Designing a minibinder for ribonuclease VapC

The target is ribonuclease VapC from Synechococcales.

Target sequence: MSLPLALDTNVLVRLLTNDDPEQAERAAHLIDGSSACFVPITVTLELEWVLRGAYRLSPEVVIRAFEGLMAIPQVHLEHDDQVLNALEWHRHGLDFADSLHLARSEGCRALISFDRSLARCAAGLGLTPAVEEP

Starting binder sequence: DEEREERRRRLVAYIELMFEIQEPGLDPEEYRRLIDEARDLAEEVAGREVTWSTAQRIYDRVVAAYRRAQQ

In silico complex, binder last:
């Protein structure tokens, strides 16, 4: 039994966008032939930023991209249950990074932030933990 | 056959995602036509292994034919 392969952000970008077909084919072949691939949560965070910023994809398309990756049987995202929550909150208008921070704060009394917009949005969606200013 | 239908749906979902990411800006009527063509091809292979590579090959074939028709 072999250990899983960790996938870097650029591998996932090539796979999803096919912007370099040769590298995209190598990425797809590697994933198709492996028993398990792992996506660190820091890569999940960076991937959203790259797809939104560099590829100008809408939130709806970015969410579907993550859902598509998670549907690949060999691909496992770190803390995938919390990522799914963050994607759902992002669908309802919360920034993805903020959603992921909040999802990862499960079990904390509050997420402390100076961002009043974040606090209002999280409260409006009824999310826990509460987002509070110092 | 429920598994075959589920595999077909997953394959089509990968292809739809590829259109949204890789070929943005298609006219809605063109998109519908290309997806229907891809869906037909996906049904032919849904009894076999569903992989990202298979989806990409179907997508590439449909788009290549479309691009040739535009020349």
């Amino acid at each position: 039994m072999s250990l899983p392969l960790a996938l870097d952000t650029n591998v996932l970008v090539r796979l999803l966008t096919n912007d370099d077909p040769e590298q995209a084919e190598r990425a797809a072949h590697l994933i198709d032939g492996s028993s398990a691939c792992f996506v660190p949560i820091t890569v999940t965070l960076e991937l959203e930023w790259v797809l939104r910023g560099a590829y100008r994809l809408s939130p709806e398309v970015v969410i579907r991209a993550f859902e598509g990756l998670m549907a690949i049987p060999q691909v496992h995202l770190e803390h995938d249950d919390q990522v799914l929550n963050a994607l759902e909150w992002h669908r309802h208008g919360l920034d993805f990074a903020d959603s992921l921070h909040l999802a990862r704060s499960e079990g904390c009394r509050a997420l402390i932030s100076f961002d009043r917009s974040l606090a209002r949005c999280a409260a409006g969606l009824g999310l826990t933990p509460a987002v509070e200013e110092p | 056959d429920e598994e075959r239908e589920e595999r077909r749906r997953r394959l089509v979902a990968y292809i739809e995602l590829m259109f949204e990411i890789q070929e943005p800006g298609l006219d809605p009527e063109e998109y519908r036509r290309l997806i229907d063509e891809a869906r037909d091809l996906a049904e032919e292979v849904a009894g076999r292994e569903v992989t990202w590579s298979t989806a990409q090959r179907i997508y590439d074939r449909v788009v290549a034919a479309y691009r040739r028709a535009q020349q």

However plausible they seem, all structures and binding effects described here are computed predictions, not measurements.

1. With the starting binder as the template, what does Ala13→Thr in helix 1 do? Result: The candidate performs about the same in silico. Neither alanine nor the slightly larger, polar threonine holds a steady contact with the target. The binder's neighbouring Tyr14 gains a contact with target Ala71, to no evident benefit. The template stays as it is.

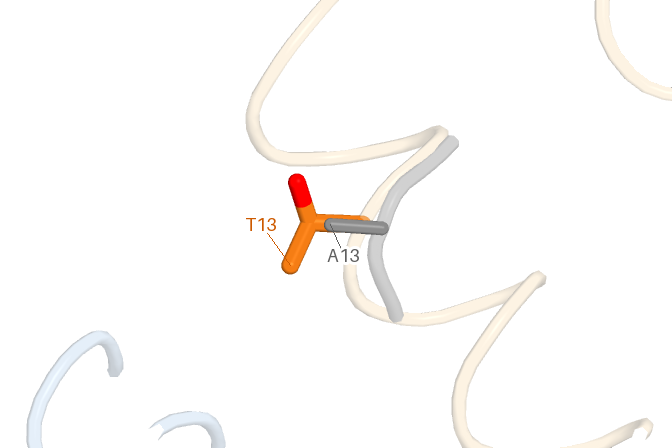
Ala13→Thr, with no target residue near enough to draw; close-ups show the old side chain in gray, the new one in orange and target residues in blue. Throughout, dashed lines are the polar contacts of just the one model drawn; a bond that most other predictions lack is treated as absent in the text.

2. How does the binder fare with Ala65→Glu in helix 3? Result: It outperforms the template in silico. Neither side chain makes steady contact with the target, so the contacts do not explain the gain. An indirect effect on the binder's helix or overall charge is possible. Glu65 is carried forward in the new template.

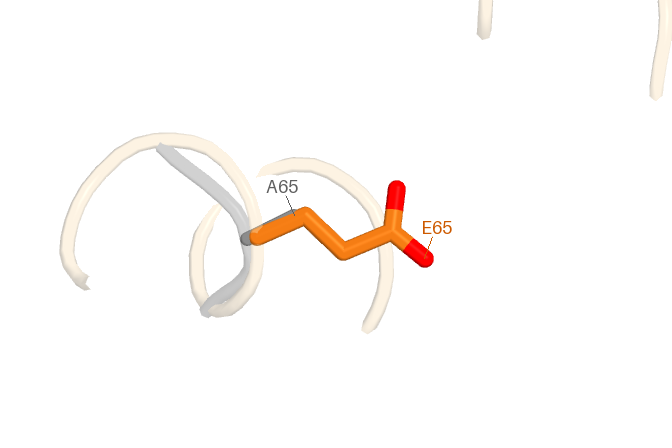
The binder's Ala65→Glu, with no target residue close enough to be shown.

3. What happens when Glu20→Tyr and Ile21→Val in helix 1 are combined with Asp60→Asn in helix 3? Result: The combination is expected to hurt binding. Tyr20 lies against target Val61 and Arg64 but lacks the charge for the salt bridge that Glu20 makes with Arg64. The shorter Val21 keeps target Leu16 and Thr17 and loses Leu57, while position 60 only grazes target Asn18 either way. Elsewhere, the binder's Trp52 gains target Ala28, and its Tyr14 loses a hydrogen bond to the backbone of target Ala71. The lost polar contacts may matter, but no single change can be blamed. All three are dropped.

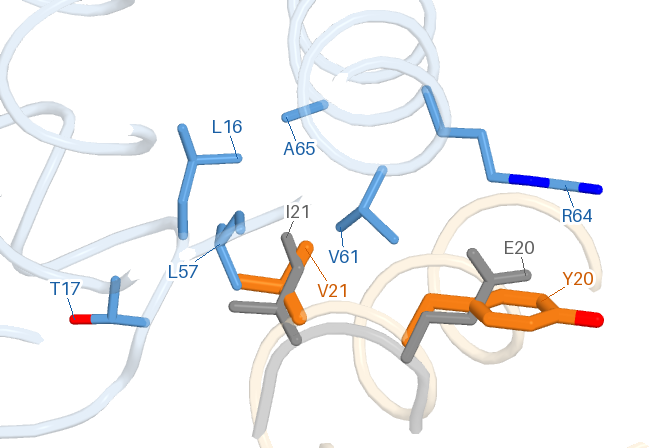
Ile21→Val and Glu20→Tyr beside target Leu16, Thr17, Leu57, Val61, Arg64 and Ala65.

4. What is the effect of Leu17→Gly in helix 1 of the binder? Result: This candidate underperforms the template in silico by a wide margin. Leu17 rests against target Arg64 and Ala65, whereas the glycine version yields no reliable bound structure, so its contacts cannot be read. Glycine removes the side chain and tends to loosen a helix, and the interface as it stands may have no way to compensate. The template is unchanged.

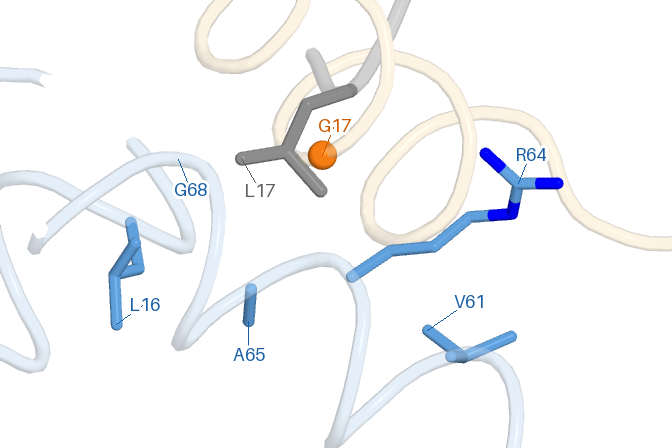
Leu17→Gly with target Leu16, Val61, Arg64, Ala65 and Gly68.

5. What do Tyr14→Ile, Leu17→Gly and Ile21→Val do together along helix 1? Result: The trio is expected to help binding and becomes the template. Ile14 gives up tyrosine's hydrogen bond to the backbone of target Ala71 and extends the nonpolar contact from Ile72 alone to Gly68, Ala71 and Ile72. Gly17 merely brushes target Arg64, and Val21 keeps target Thr17 and Leu57 while losing Leu16.

Other binder residues trade roles. Arg10 now lies against target Ala71 and hydrogen bonds to its backbone, and Glu16 takes over the salt bridge to target Arg64 from Glu20. Trp52 loses its hydrogen bond to the backbone of target Leu15, and Gln56 loses touch with target Asn18. Three smaller side chains on one face may let the helix settle differently. The credit belongs to the set, especially since Gly17 alone is predicted to be so costly.

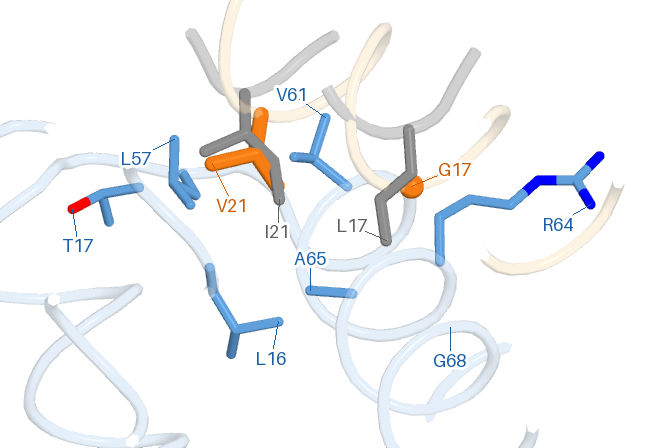
Ile21→Val and Leu17→Gly among target Leu16, Thr17, Leu57, Val61, Arg64, Ala65 and Gly68.

6. How does Gln22→Asn in helix 1 compare with the new template? Result: The two are about level in silico. Gln22 hydrogen bonds to the backbone of target Leu16 and sits against Thr17 and Asn18. Asparagine carries the same amide on a shorter stem and only skims these residues. The contacts thin out at no clear cost, suggesting that this hydrogen bond is dispensable here. Gln22 stays.

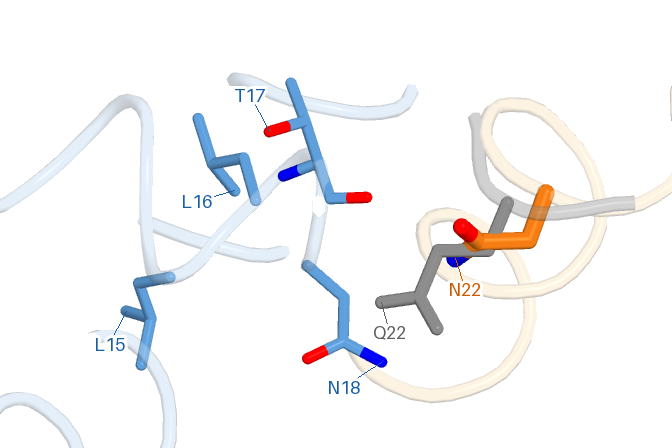
Gln22→Asn next to target Leu15, Leu16, Thr17 and Asn18.

7. What follows from Ser53→Ile in helix 3? Result: The change is expected to make little difference. Serine hydrogen bonds to target Asp32 through both its backbone and its side chain. Isoleucine keeps the backbone bond and replaces the other with packing against target Ala28, His29 and Asp32. The new nonpolar contact may roughly offset the lost hydrogen bond. The template keeps Ser53.

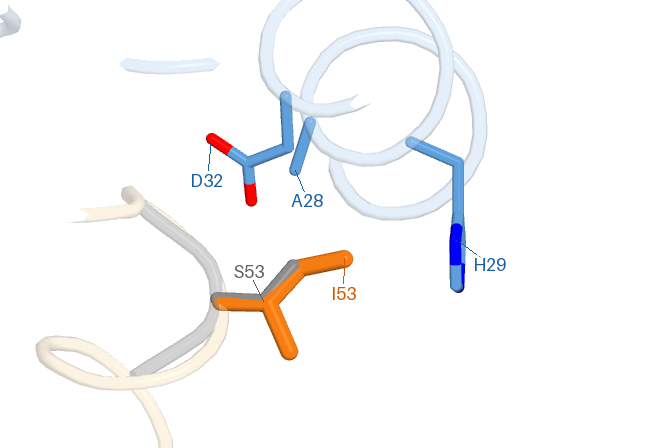
Ser53→Ile facing target Ala28, His29 and Asp32.

8. How does the binder respond to Ile14→Leu in helix 1? Result: In silico, it underperforms badly. Ile14 touches target Gly68, Ala71 and Ile72, while leucine retains Gly68 and Ile72 but loses Ala71. The two side chains are isomers, so shape is the likely cause: isoleucine branches closer to the backbone, which may fill the space beside these small target residues more snugly. Ile14 is retained.

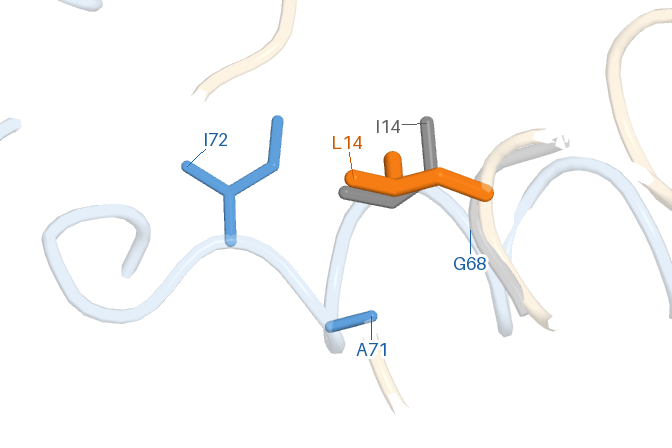
Ile14→Leu against target Gly68, Ala71 and Ile72.

9. What does Arg10→Phe in helix 1 do? Result: It is expected to hurt binding severely. Phenylalanine still rests on target Ala71 but cannot donate arginine's hydrogen bond to that residue's backbone. Ala71 lies at the end of a target helix, where exposed carbonyl oxygens suit a positively charged donor, so nonpolar contact alone is probably a poor substitute. Arg10 remains.

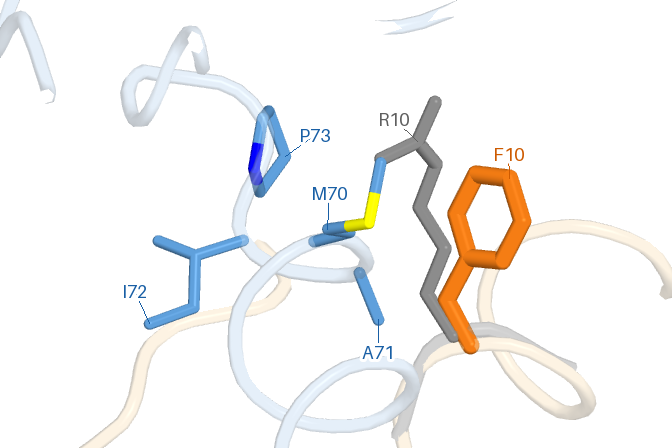
Arg10→Phe near target Met70, Ala71, Ile72 and Pro73.

10. Where does Ser53→Leu in helix 3 leave the design? Result: The candidate outperforms the template in silico and replaces it. Leucine loses serine's side-chain hydrogen bond, keeps the backbone bond to target Asp32, and packs against Ala28, His29 and Asp32. Isoleucine has the same partners in candidate 7 without a gain, so the contacts alone do not separate the two. Leucine may fit this surface more closely or sit more comfortably in the helix.

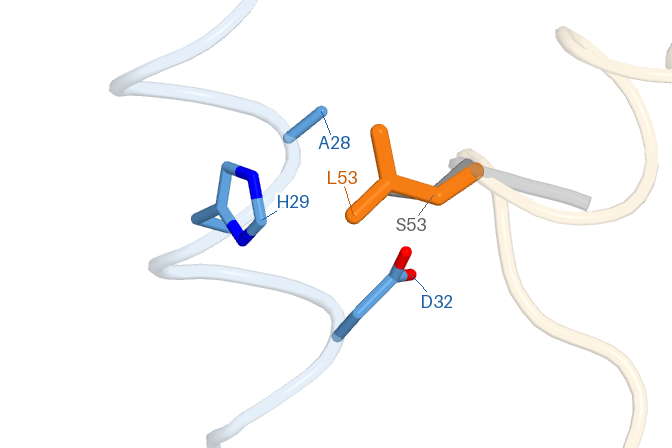
Ser53→Leu alongside target Ala28, His29 and Asp32.

11. What is the effect of Glu16→Arg in helix 1? Result: A large loss of binding is expected. Glu16 forms a salt bridge with target Arg64, whereas Arg16 finds no steady partner on the target. Reversing the charge probably both removes an attraction and introduces repulsion between the two arginines. The template keeps Glu16.

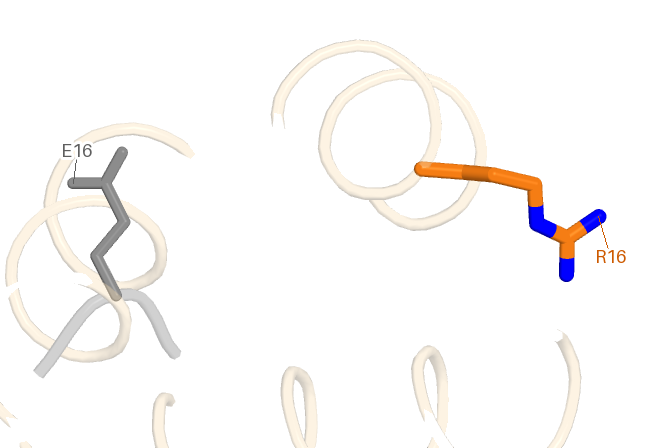
Glu16→Arg, with the old binder laid onto the new pose and no target residue near enough to draw.

12. How does the template take to Ala13→Tyr in helix 1? Result: The candidate heavily underperforms in silico. In this template, Ala13 lightly touches target Glu67, Gly68 and Ala71. Tyrosine packs on Ala71, and the binder's Val21 picks up target Ala65, but Ile14 loses target Ile72 and Leu53 no longer packs on target Asp32. Such scattered effects suggest that the bulky ring nudges the whole binder out of position. The change is discarded.

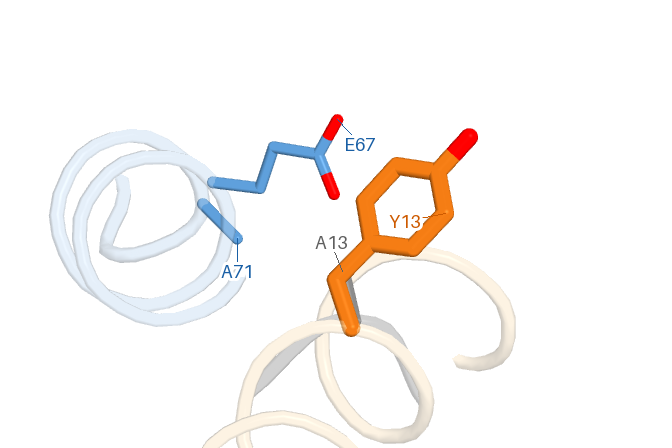
Ala13→Tyr beside target Glu67 and Ala71.

13. What happens with Leu11→Phe in helix 1? Result: It is expected neither to help nor to hurt appreciably. Neither residue has a steady contact with the target, so exchanging one hydrophobic side chain for a larger one appears to matter little to the interface. Leu11 stays.

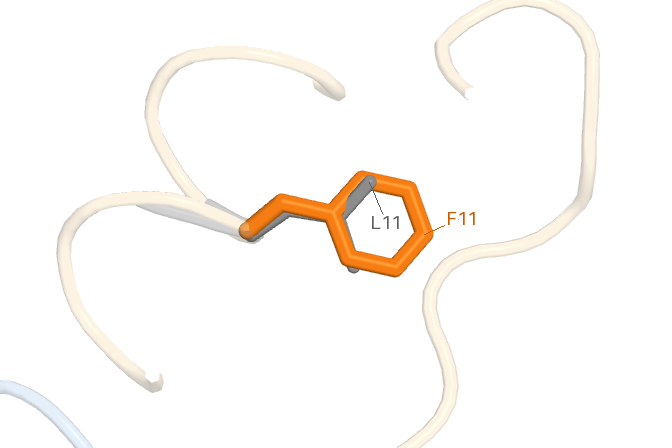
Leu11→Phe, with no target residue within drawing range.

14. What does Ala13→Thr do when made on the present template? Result: The candidate again roughly matches its template in silico. This time threonine packs against target Glu67 and Ala71, which alanine only skims, yet the added contact brings no clear gain. Together with candidate 12, this suggests room for a small side chain but not for a large ring. Ala13 is kept.

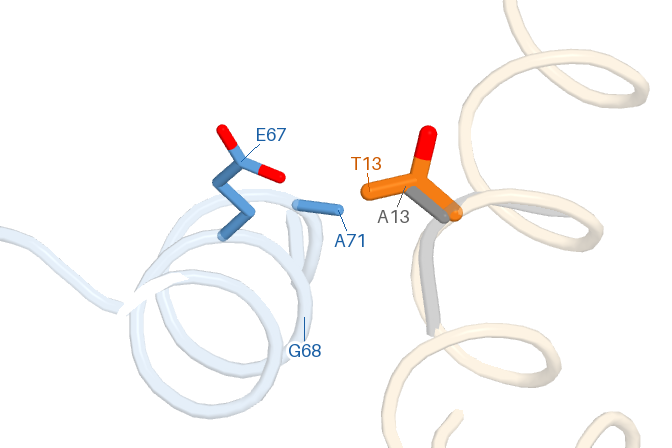
Ala13→Thr with target Glu67, Gly68 and Ala71.

15. How does Arg10→Ser in helix 1 fare? Result: This change is expected to hurt. Serine hardly reaches target Ala71, losing both arginine's packing and its hydrogen bond to the backbone there. Being polar is apparently not enough without length. Both replacements at position 10 lose this bond and both are predicted to weaken binding, though the contacts do not show why serine costs less than phenylalanine. Arg10 stays in the template.

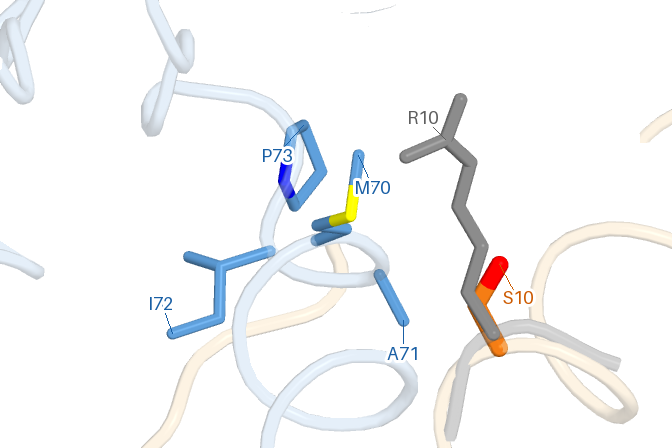
Arg10→Ser near target Met70, Ala71, Ile72 and Pro73.

16. What comes of Leu53→Phe in helix 3? Result: Phenylalanine underperforms leucine in silico. It keeps the backbone hydrogen bond to target Asp32 and the packing against Ala28, His29 and Asp32, and it also reaches Glu25. No contact of this residue is lost to explain the decline. The rigid ring may simply fit less well than leucine, which is retained.

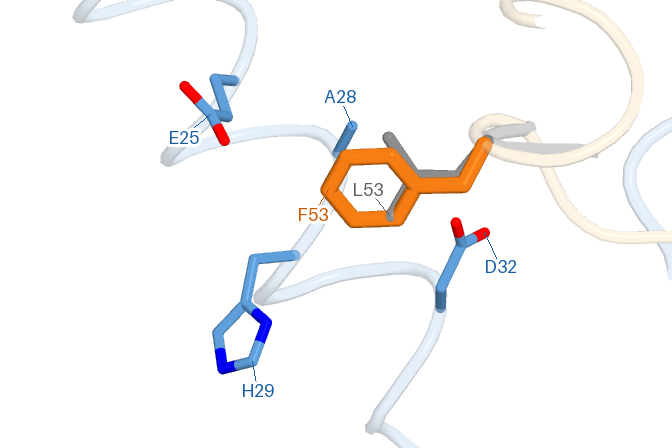
Leu53→Phe against target Glu25, Ala28, His29 and Asp32.

17. What is the joint effect of Gln22→Glu in helix 1, Val50→Ile in the loop before helix 3, and Leu53→Glu in helix 3? Result: Together they are expected to hurt greatly, and no trustworthy bound structure emerges. In the template, Gln22 hydrogen bonds to the backbone of target Leu16, Val50 rests on target Pro73, and Leu53 covers target Ala28, His29 and Asp32. Glu22 would lack the amide donor, Ile50 would add bulk, and Glu53 would put a negative charge beside Asp32. That repulsion is a plausible cause, but none of these changes is tested alone. The template stands.

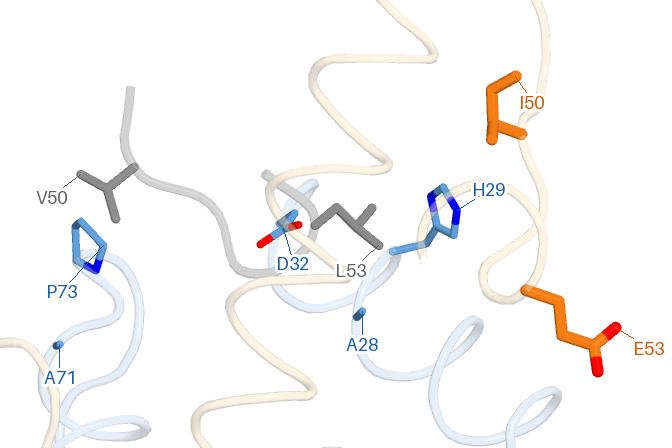
Leu53→Glu and Val50→Ile, with the candidate laid onto the earlier design's pose, near target Ala28, His29, Asp32, Ala71 and Pro73.

The best design overall is candidate 10, which carries Tyr14→Ile, Leu17→Gly, Ile21→Val, Ser53→Leu and Ala65→Glu. It far outperforms the starting binder in silico, and its interface is predicted with confidence.

Final binder sequence: DEEREERRRRLVAIIEGMFEVQEPGLDPEEYRRLIDEARDLAEEVAGREVTWLTAQRIYDRVVAEYRRAQQ

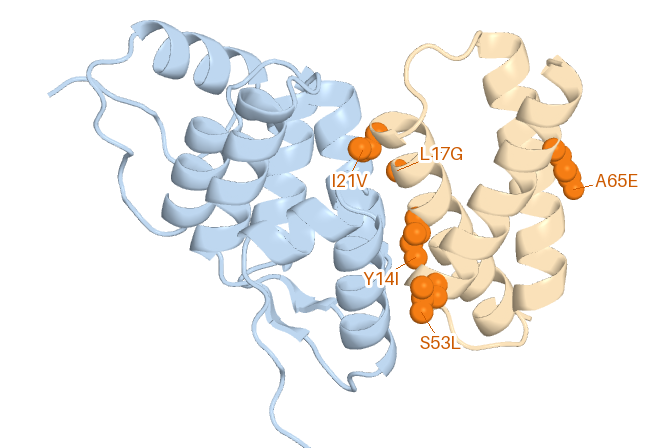
The whole final complex, with the target in pale blue, the binder in pale orange and the side chains that differ from the start as orange spheres.

On the binder's helix 1, the predictions favor a long hydrogen-bond donor, Arg10, for the backbone of target Ala71, a branched nonpolar Ile14 against target Gly68, Ala71 and Ile72, and an acidic Glu16 opposite target Arg64. Position 13 is best kept small, and Gly17 is favored only in the company of Ile14 and Val21. Further along, Glu20 rests on target Val61 and Arg64, Val21 meets target Thr17 and Leu57, and position 22 accepts either glutamine or asparagine.

Around the start of helix 3, the predictions favor a medium-sized aliphatic Leu53 over target Ala28, His29 and Asp32. The binder's Val50 on target Pro73, Thr51 on target Asp32, and Trp52 on target Leu15, Leu16, Ala28 and Ile72 complete this patch, though none is varied alone. The backbones of Trp52 and Leu53 both hydrogen bond to Asp32. Away from the interface, the binder's Glu65 is favored for reasons the contacts do not reveal.

The predictions argue against aromatic rings at binder positions 10, 13 and 53, a short side chain at 10, leucine at 14, a positive charge at 16 and, less certainly, a negative charge at 53. They favor matching shape and charge over simply touching more of the target.